Side-chain replacements in an antibody Fv modelled against an HMA domain

The target was an HMA domain-containing protein from Actinomycetes.

Target sequence: MSTVTLTTVPLTCPSCIATIERGLARRPGVDAVKVRFASNAVRVEYDPGKVTRDDLVADLDALGYPVRK

Starting Fv, numbered sequentially along each chain: VH: QVQLQESGPGLVKPSETLSLTCTVSGYSISDVLIFGWIRQPPGKGLEWIGSIFNDGKTLYNPSLKTRVTISVDTSKNQFSLKLSSVTAADTAVYYCARILVTDDEETGDEYFALDIWGQGTMVTVSS VL: QSALTQPPSASGSPGQSVTISCTGTSSDDVDINYISWYQQHPGKAPKLMIYEVSKRPSGVPDRFSGSKSGNTASLTVSGLQAEDEADYYCSSFSINTGFVFGGGTKLTVL

In silico complex, binder last:
Amino acid sequence: MSTVTLTTVPLTCPSCIATIERGLARRPGVDAVKVRFASNAVRVEYDPGKVTRDDLVADLDALGYPVRK
Amino acid sequence: QVQLQESGPGLVKPSETLSLTCTVSGYSISDVLIFGWIRQPPGKGLEWIGSIFNDGKTLYNPSLKTRVTISVDTSKNQFSLKLSSVTAADTAVYYCARILVTDDEETGDEYFALDIWGQGTMVTVSS
Amino acid sequence: QSALTQPPSASGSPGQSVTISCTGTSSDDVDINYISWYQQHPGKAPKLMIYEVSKRPSGVPDRFSGSKSGNTASLTVSGLQAEDEADYYCSSFSINTGFVFGGGTKLTVL
């Protein structure tokens, strides 16, 4: 299992948490998702044999919460 | 040492807008500091109004959300509360406070507490 | 009614211990793991006494302690002193609700 923390654009509302957590949790290989509202970050525990960091970045972008870098 | 001081009119007429300012000293509000507004009607308990984060996003008490605006002026090291359409039920002591945020890297949990409070200012809503 | 329930009063004699409870409802919007405690003397602002259930900020005496069991958090004040007479509030935080405060407990030192 691998863990990544992805810094997003500012999270502006409480519903962002549920949208991100449920949206990422649907992908096979994602074990846990935790949104850090104050720090604009999403922590993901995942199986790197089933999902990649780039997949998670694309998922966040599709949900409306692009990763910053 | 971080210090917070509320200022604004002590008397507001019904239906008007209550407007308060919190001046932060001892630190720049553009850093990692996060702030909130809390009120306490005379002889009653504490009620959170809302908070503003250093990136400018806000959270508001759902029961007040349609009437509340919190904003920041970094050039003056201040943040503000506006509460519209006030009634006698809005009579209270109003506090500004700093929000302490801590996290657990293992779980990703964020924890929030109100660790520094201003002295409070009484606002009365009366004709 | 607050989603956090506290007894309205508590009392003890100097040198004794008193425990104040804070019980959450079965709501998803209240998480007892995020409990903080505030002391408020008459006419003064609240002061943070405990955060993260059991941690003390710098300057808070170790005779103030916090704990939880099940859906109830507790503040224990040992070695009671006259200056401990105050109102005590528990609070939890949720992104959906913000800070929610208990109704407060008036602690009397006999």

All structures and binding effects described here were computed predictions, which only experiment could confirm.

The first design combined VH L59F in CDR-H2 with VH E110D in CDR-H3. Leu59 had rested against target Pro14 and Phe37, while Glu110 had lain against target Arg36 and Ala38 and hydrogen-bonded to Ser39 and the backbone of Phe37, Ala38 and Ser39. The design was predicted to bind worse, and no reliable placement emerged. Aspartate may have been too short for those bonds, or phenylalanine too bulky.

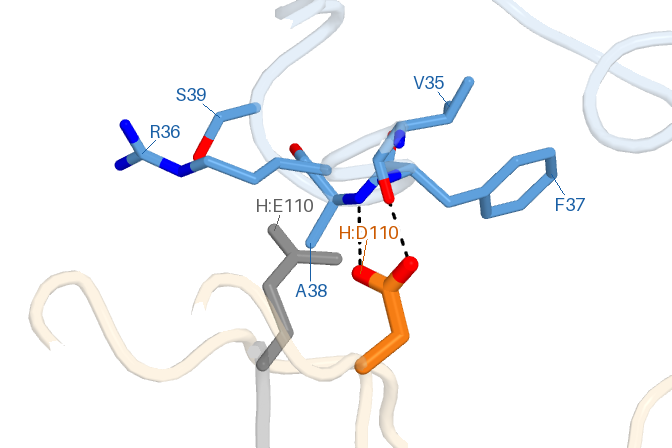
VH E110D beside target Val35 to Ser39, with the old side chain gray, the new one orange and target residues blue. In every panel, a dashed line is a polar contact in that particular model; only those that persist from model to model count as bonds in the text.

The next design introduced VH E106W and E110Y, replacing a glutamate whose backbone bonded to target Arg43 and the glutamate that engaged target Arg36 to Ser39. Predicted affinity was lower. The binding geometry was uncertain, but tyrosine would probably be a poor substitute for a carboxylate accepting several hydrogen bonds.

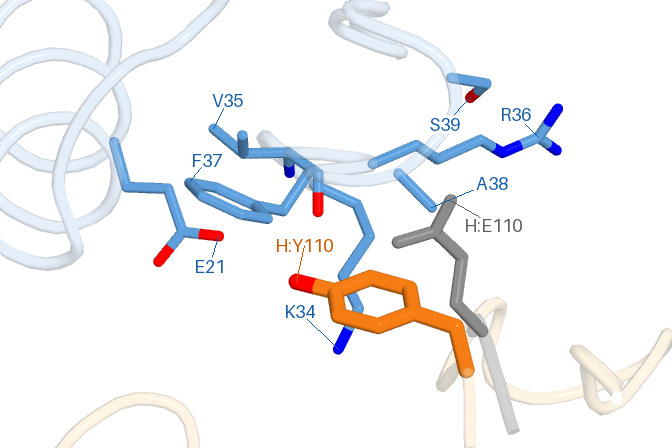
VH E110Y, overlaid on the earlier pose, near target Arg36 to Ser39.

VH T107N was then paired with VL I95V in CDR-L3. Thr107 had only grazed target Lys34 and Arg43, whereas Ile95 had met a hydrophobic patch of target Pro14, Ile17 and Phe37. This design was superior by the score and became the parent sequence. Both new residues kept their predecessors' contacts, leaving the gain unexplained.

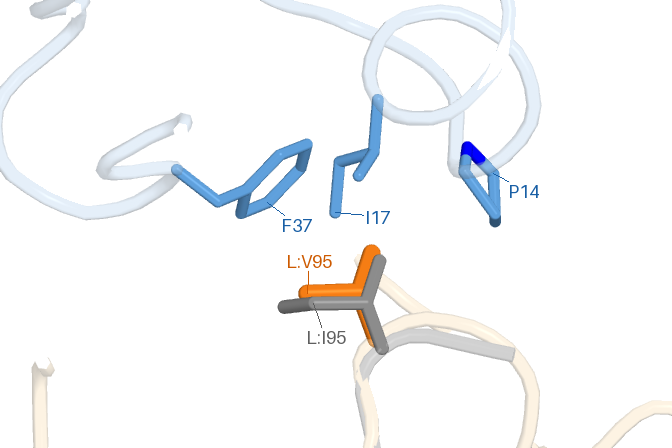
VL I95V with target Pro14, Ile17 and Phe37.

VH D109W and VL Y34F replaced an aspartate salt-bridged to target Lys34 and a CDR-L1 tyrosine without persistent target contact. Predicted affinity was essentially unchanged, and the parent sequence was kept. Trp109 lay against the lysine, VL Phe34 stayed clear, and VH Lys57 gained contact with target Leu11. The added packing may have offset the lost charge pair.

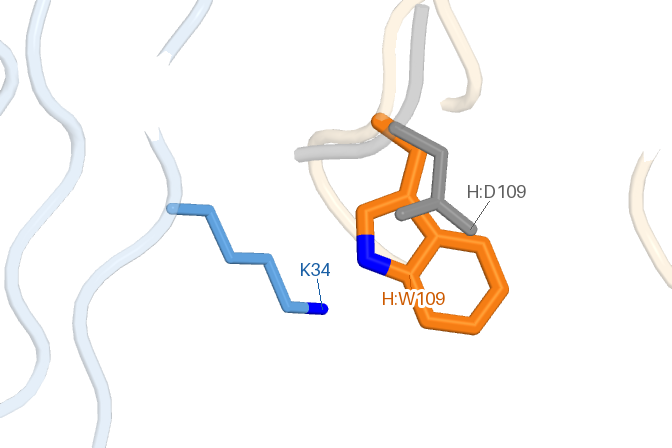
VH D109W with target Lys34.

Another design joined VH D109W to VH F112Y, again replacing the partner of target Lys34, along with a phenylalanine resting on target Ala38. It was predicted to bind about as well as the parent sequence and was not adopted. Trp109 again traded the salt bridge for packing, while Tyr112 added a hydrogen bond to the Ala38 backbone, without evident net benefit.

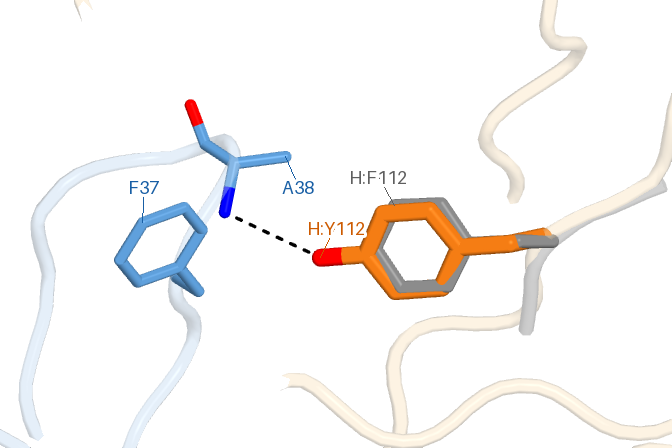
VH F112Y with target Phe37 and Ala38.

VH L59F was next combined with VH N107Q. In the parent sequence, Leu59 touched target Phe37 and Asn107 brushed target Lys34 and Arg43. The pair was predicted to diminish binding, and the complex could not be modelled with confidence. Both designs containing Phe59 had now behaved this way, suggesting limited room there, although neither tested it alone.

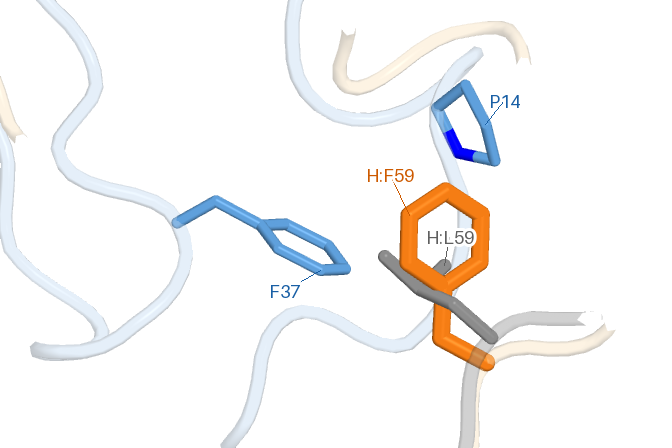
VH L59F with target Pro14 and Phe37.

VH D104N and F112Y altered a CDR-H3 aspartate with no lasting target contact and the phenylalanine on target Ala38. Predicted affinity was higher, and both replacements were carried forward. Tyr112 kept the packing and bonded to the Ala38 backbone, while Asn104 remained out of contact. The hydroxyl plausibly helped, but it had brought no gain alongside Trp109, so removing the charge at VH position 104 may also have mattered.

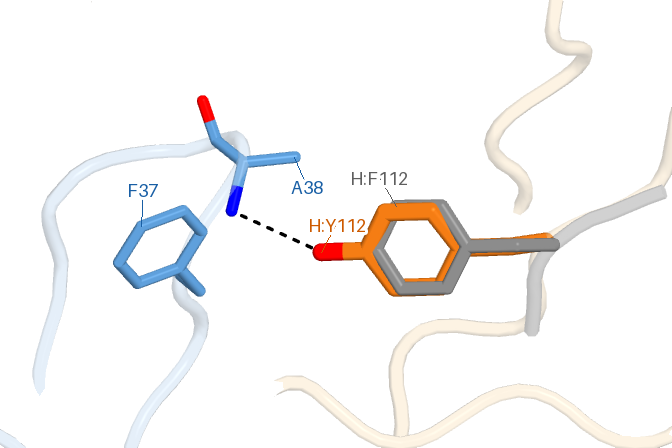
VH F112Y beside target Phe37 and Ala38.

The following design combined VH V32G in CDR-H1 with VL Y34F. Val32 had made no consistent target contact, and Tyr34 now just reached target Lys34. It was predicted to bind better and became the parent sequence. Neither new residue held a contact, but target Lys34 gained a bond to the VH Asn107 backbone and packing from VH Asp109. The effect may therefore have been indirect, through a small adjustment of CDR-H3.

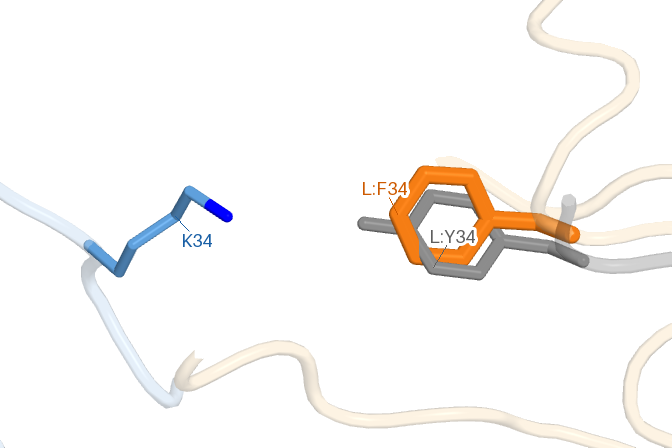
VL Y34F near target Lys34.

VH N107Y and Y112L replaced the asparagine whose backbone bonded to target Lys34 and the tyrosine engaging target Ala38. This design proved inferior by the score. Tyr107 only skimmed Lys34 and Arg43, Leu112 lost its hold on the target, and a backbone bond from VH Glu105 to target Arg43 disappeared. The loop seemed to have loosened at several points.

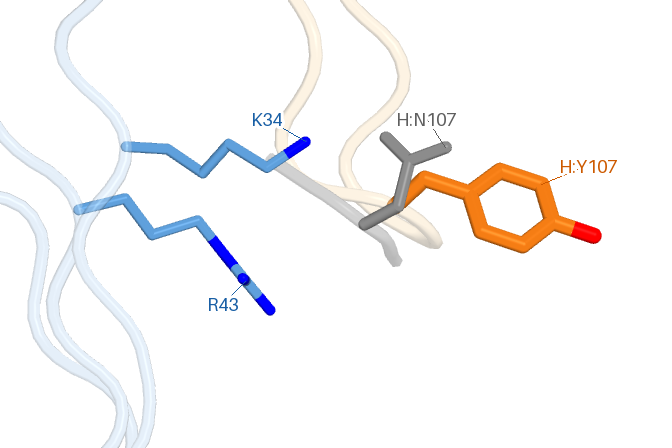
VH N107Y with target Lys34 and Arg43.

VH D103Y was tested with VH Y112F. Asp103 had both packed against and salt-bridged target Arg36, and Tyr112 had bonded to the target Ala38 backbone. Together the replacements were predicted to diminish binding. Both rings packed, but the two polar interactions were gone, as were the contacts of VH Lys57 with target Leu11, VH Asp109 packing with target Lys34, and VH Glu110 with the target Ser39 backbone. Packing alone apparently could not compensate.

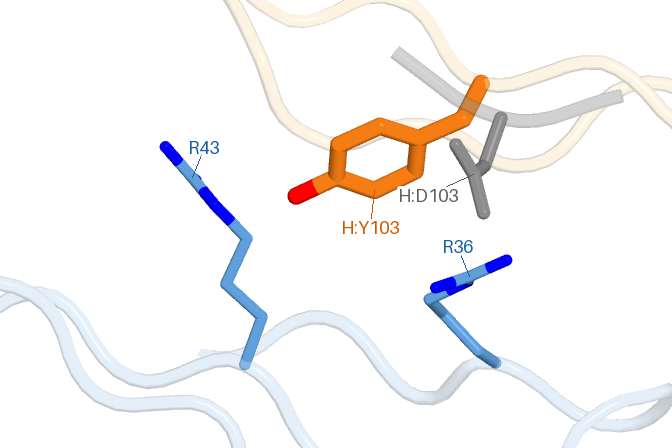
VH D103Y with target Arg36 and Arg43.

VH E110S and Y112Q changed two residues that converged on target Ala38, the glutamate also bonding to its neighbours on either side. Predicted affinity was far lower, with no dependable binding arrangement. Serine probably lacked the reach and charge of glutamate, and glutamine offered no ring to cover the alanine.

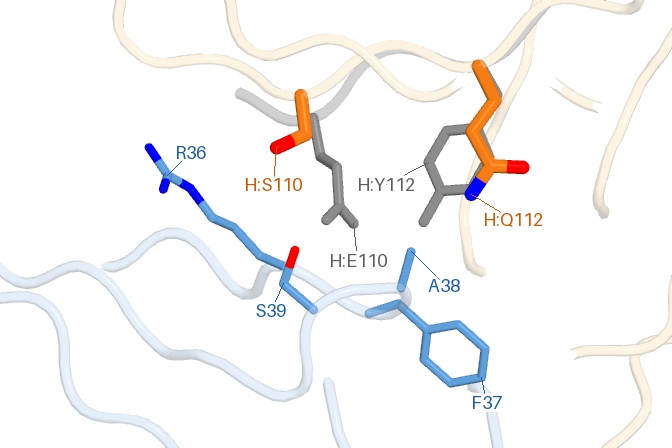
VH E110S and Y112Q, overlaid on the earlier pose, with target Arg36 to Ser39.

In CDR-H2, VH D55V and K57R replaced two hydrogen-bond partners of target Asn40. Lys57 had also lain against target Leu11 and Phe37 and bonded to their backbones. The design was predicted to bind worse. Val55 made no stable contact, while Arg57 kept the hydrogen bonds and added one to the target Ala38 backbone but lost the packing. The extra bond seemingly did not repay these losses.

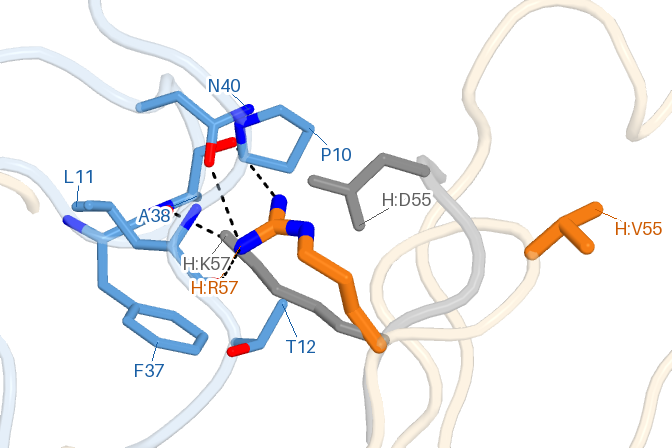
VH K57R and D55V with target Leu11, Phe37, Ala38 and Asn40.

VH N107T and D109W changed two partners of target Lys34, one bound through its backbone and the other through packing and a salt bridge. The combination was predicted to boost binding and was adopted. Thr107 preserved the backbone bond and Trp109 lay against the lysine, although the salt bridge was lost, along with VH Glu105 bonds to target Arg36 and Arg43. Tryptophan can cover a lysine's aliphatic stem, but it had featured in two neutral designs, so any benefit probably depended on Thr107 or the intervening replacements.

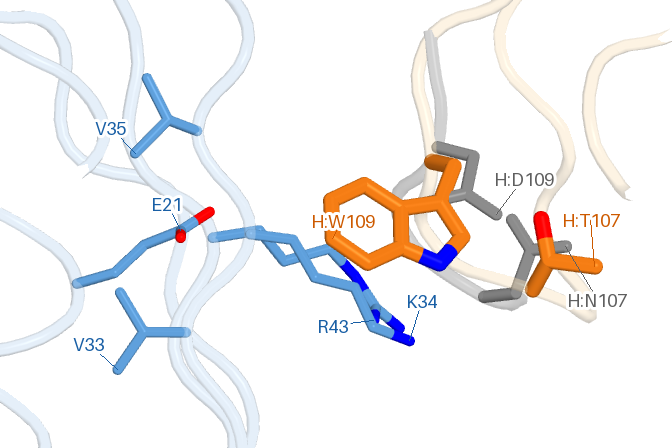
VH D109W and N107T near target Val33, Lys34, Val35 and Arg43.

VH F53Y in CDR-H2 was combined with VH G108D. Phe53 had rested on target Phe37 and Ala38, and the Gly108 backbone had bonded to target Arg36. Binding was predicted to be much worse. Tyr53 retained the packing, and Asp108 formed salt bridges with target Arg36 and Arg43, but the backbone bond vanished. A side chain here may have disturbed a loop conformation that required glycine, though the added hydroxyl could also have contributed.

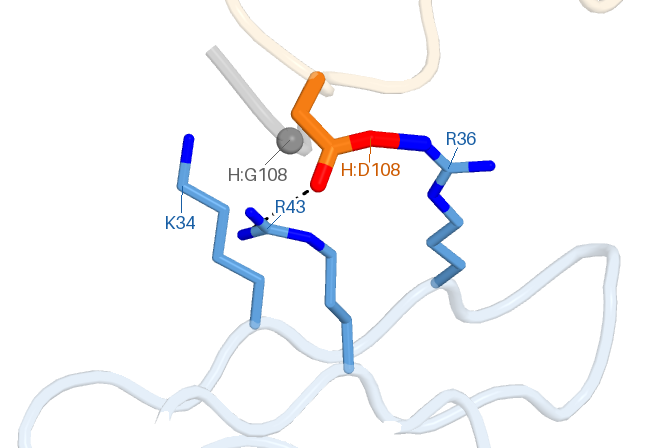
VH G108D with target Lys34, Arg36 and Arg43.

VH T107N and G108Q replaced adjacent residues whose backbones bonded to target Lys34 and Arg36, respectively. The design was markedly inferior by the score. Both bonds were lost, leaving Asn107 scarcely touching Lys34 and Gln108 against target Arg43. Since Asn107 had supported its bond in an earlier parent sequence, loss of glycine was the likelier cause.

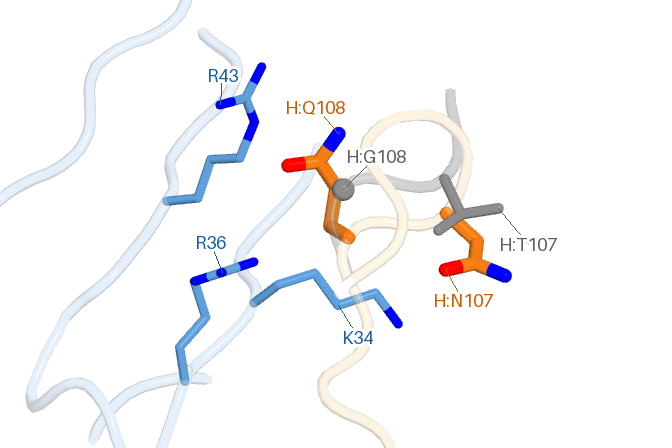
VH G108Q and T107N with target Lys34, Arg36 and Arg43.

VH E105D and VL V95T replaced a glutamate now only grazing target Arg43 and the valine on target Pro14, Ile17 and Phe37. Predicted affinity was lower, and the parent sequence was retained. The contacts were unchanged and gave no direct explanation, but threonine may have placed a hydroxyl unfavorably against the hydrophobic patch.

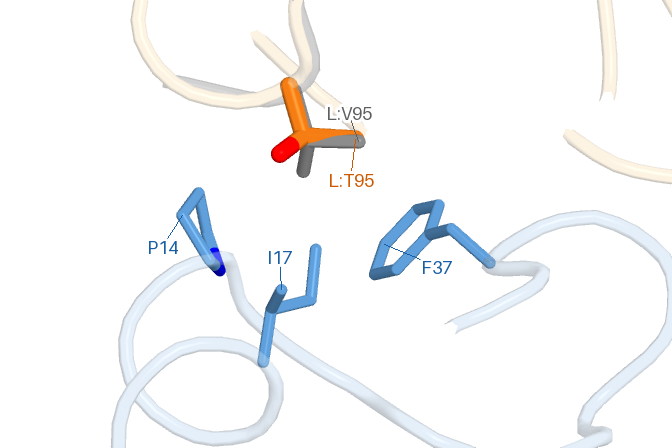
VL V95T with target Pro14, Ile17 and Phe37.

The best design overall carried VH V32G, D104N, D109W and F112Y with VL Y34F and I95V, VH position 107 having returned to threonine. It was predicted to bind far better than the starting Fv, with moderate confidence in the modelled interface.

Its sequence was: VH: QVQLQESGPGLVKPSETLSLTCTVSGYSISDGLIFGWIRQPPGKGLEWIGSIFNDGKTLYNPSLKTRVTISVDTSKNQFSLKLSSVTAADTAVYYCARILVTDNEETGWEYYALDIWGQGTMVTVSS VL: QSALTQPPSASGSPGQSVTISCTGTSSDDVDINFISWYQQHPGKAPKLMIYEVSKRPSGVPDRFSGSKSGNTASLTVSGLQAEDEADYYCSSFSVNTGFVFGGGTKLTVL

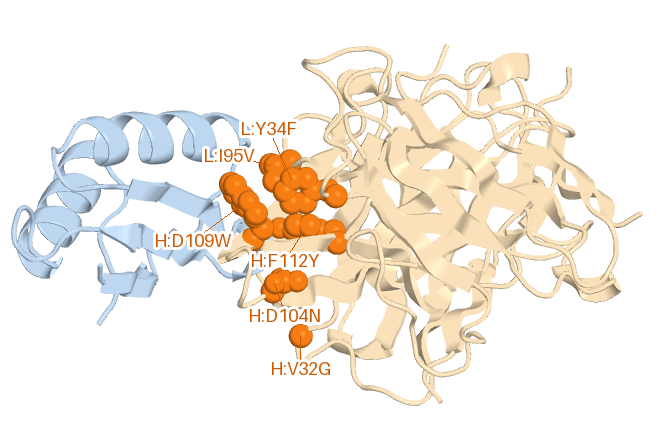
The final complex, with the target pale blue, the Fv pale orange and side chains differing from the start as orange spheres.

Overall, the predictions favored nonpolar cover for target Pro14, Ile17, Phe37 and Ala38, supplied by VL Val95 and VH Leu59 and Phe53. Around the helical target segment from Phe37 to Ser39, they favored the long carboxylate of VH Glu110 and the ring and hydroxyl of VH Tyr112, with VH Asp55 and Lys57 bonding to neighbouring target Asn40. Along the target strand, they favored acidic VH Asp103 opposite Arg36, backbone bonds from VH Thr107 and Gly108, and, in this context, VH Trp109 against Lys34. Although the replacements were always tested in pairs, the predictions argued against adding a side chain at VH 108, replacing VH Glu110, enlarging VH Leu59, removing the ring at VH 112 or making VL 95 polar.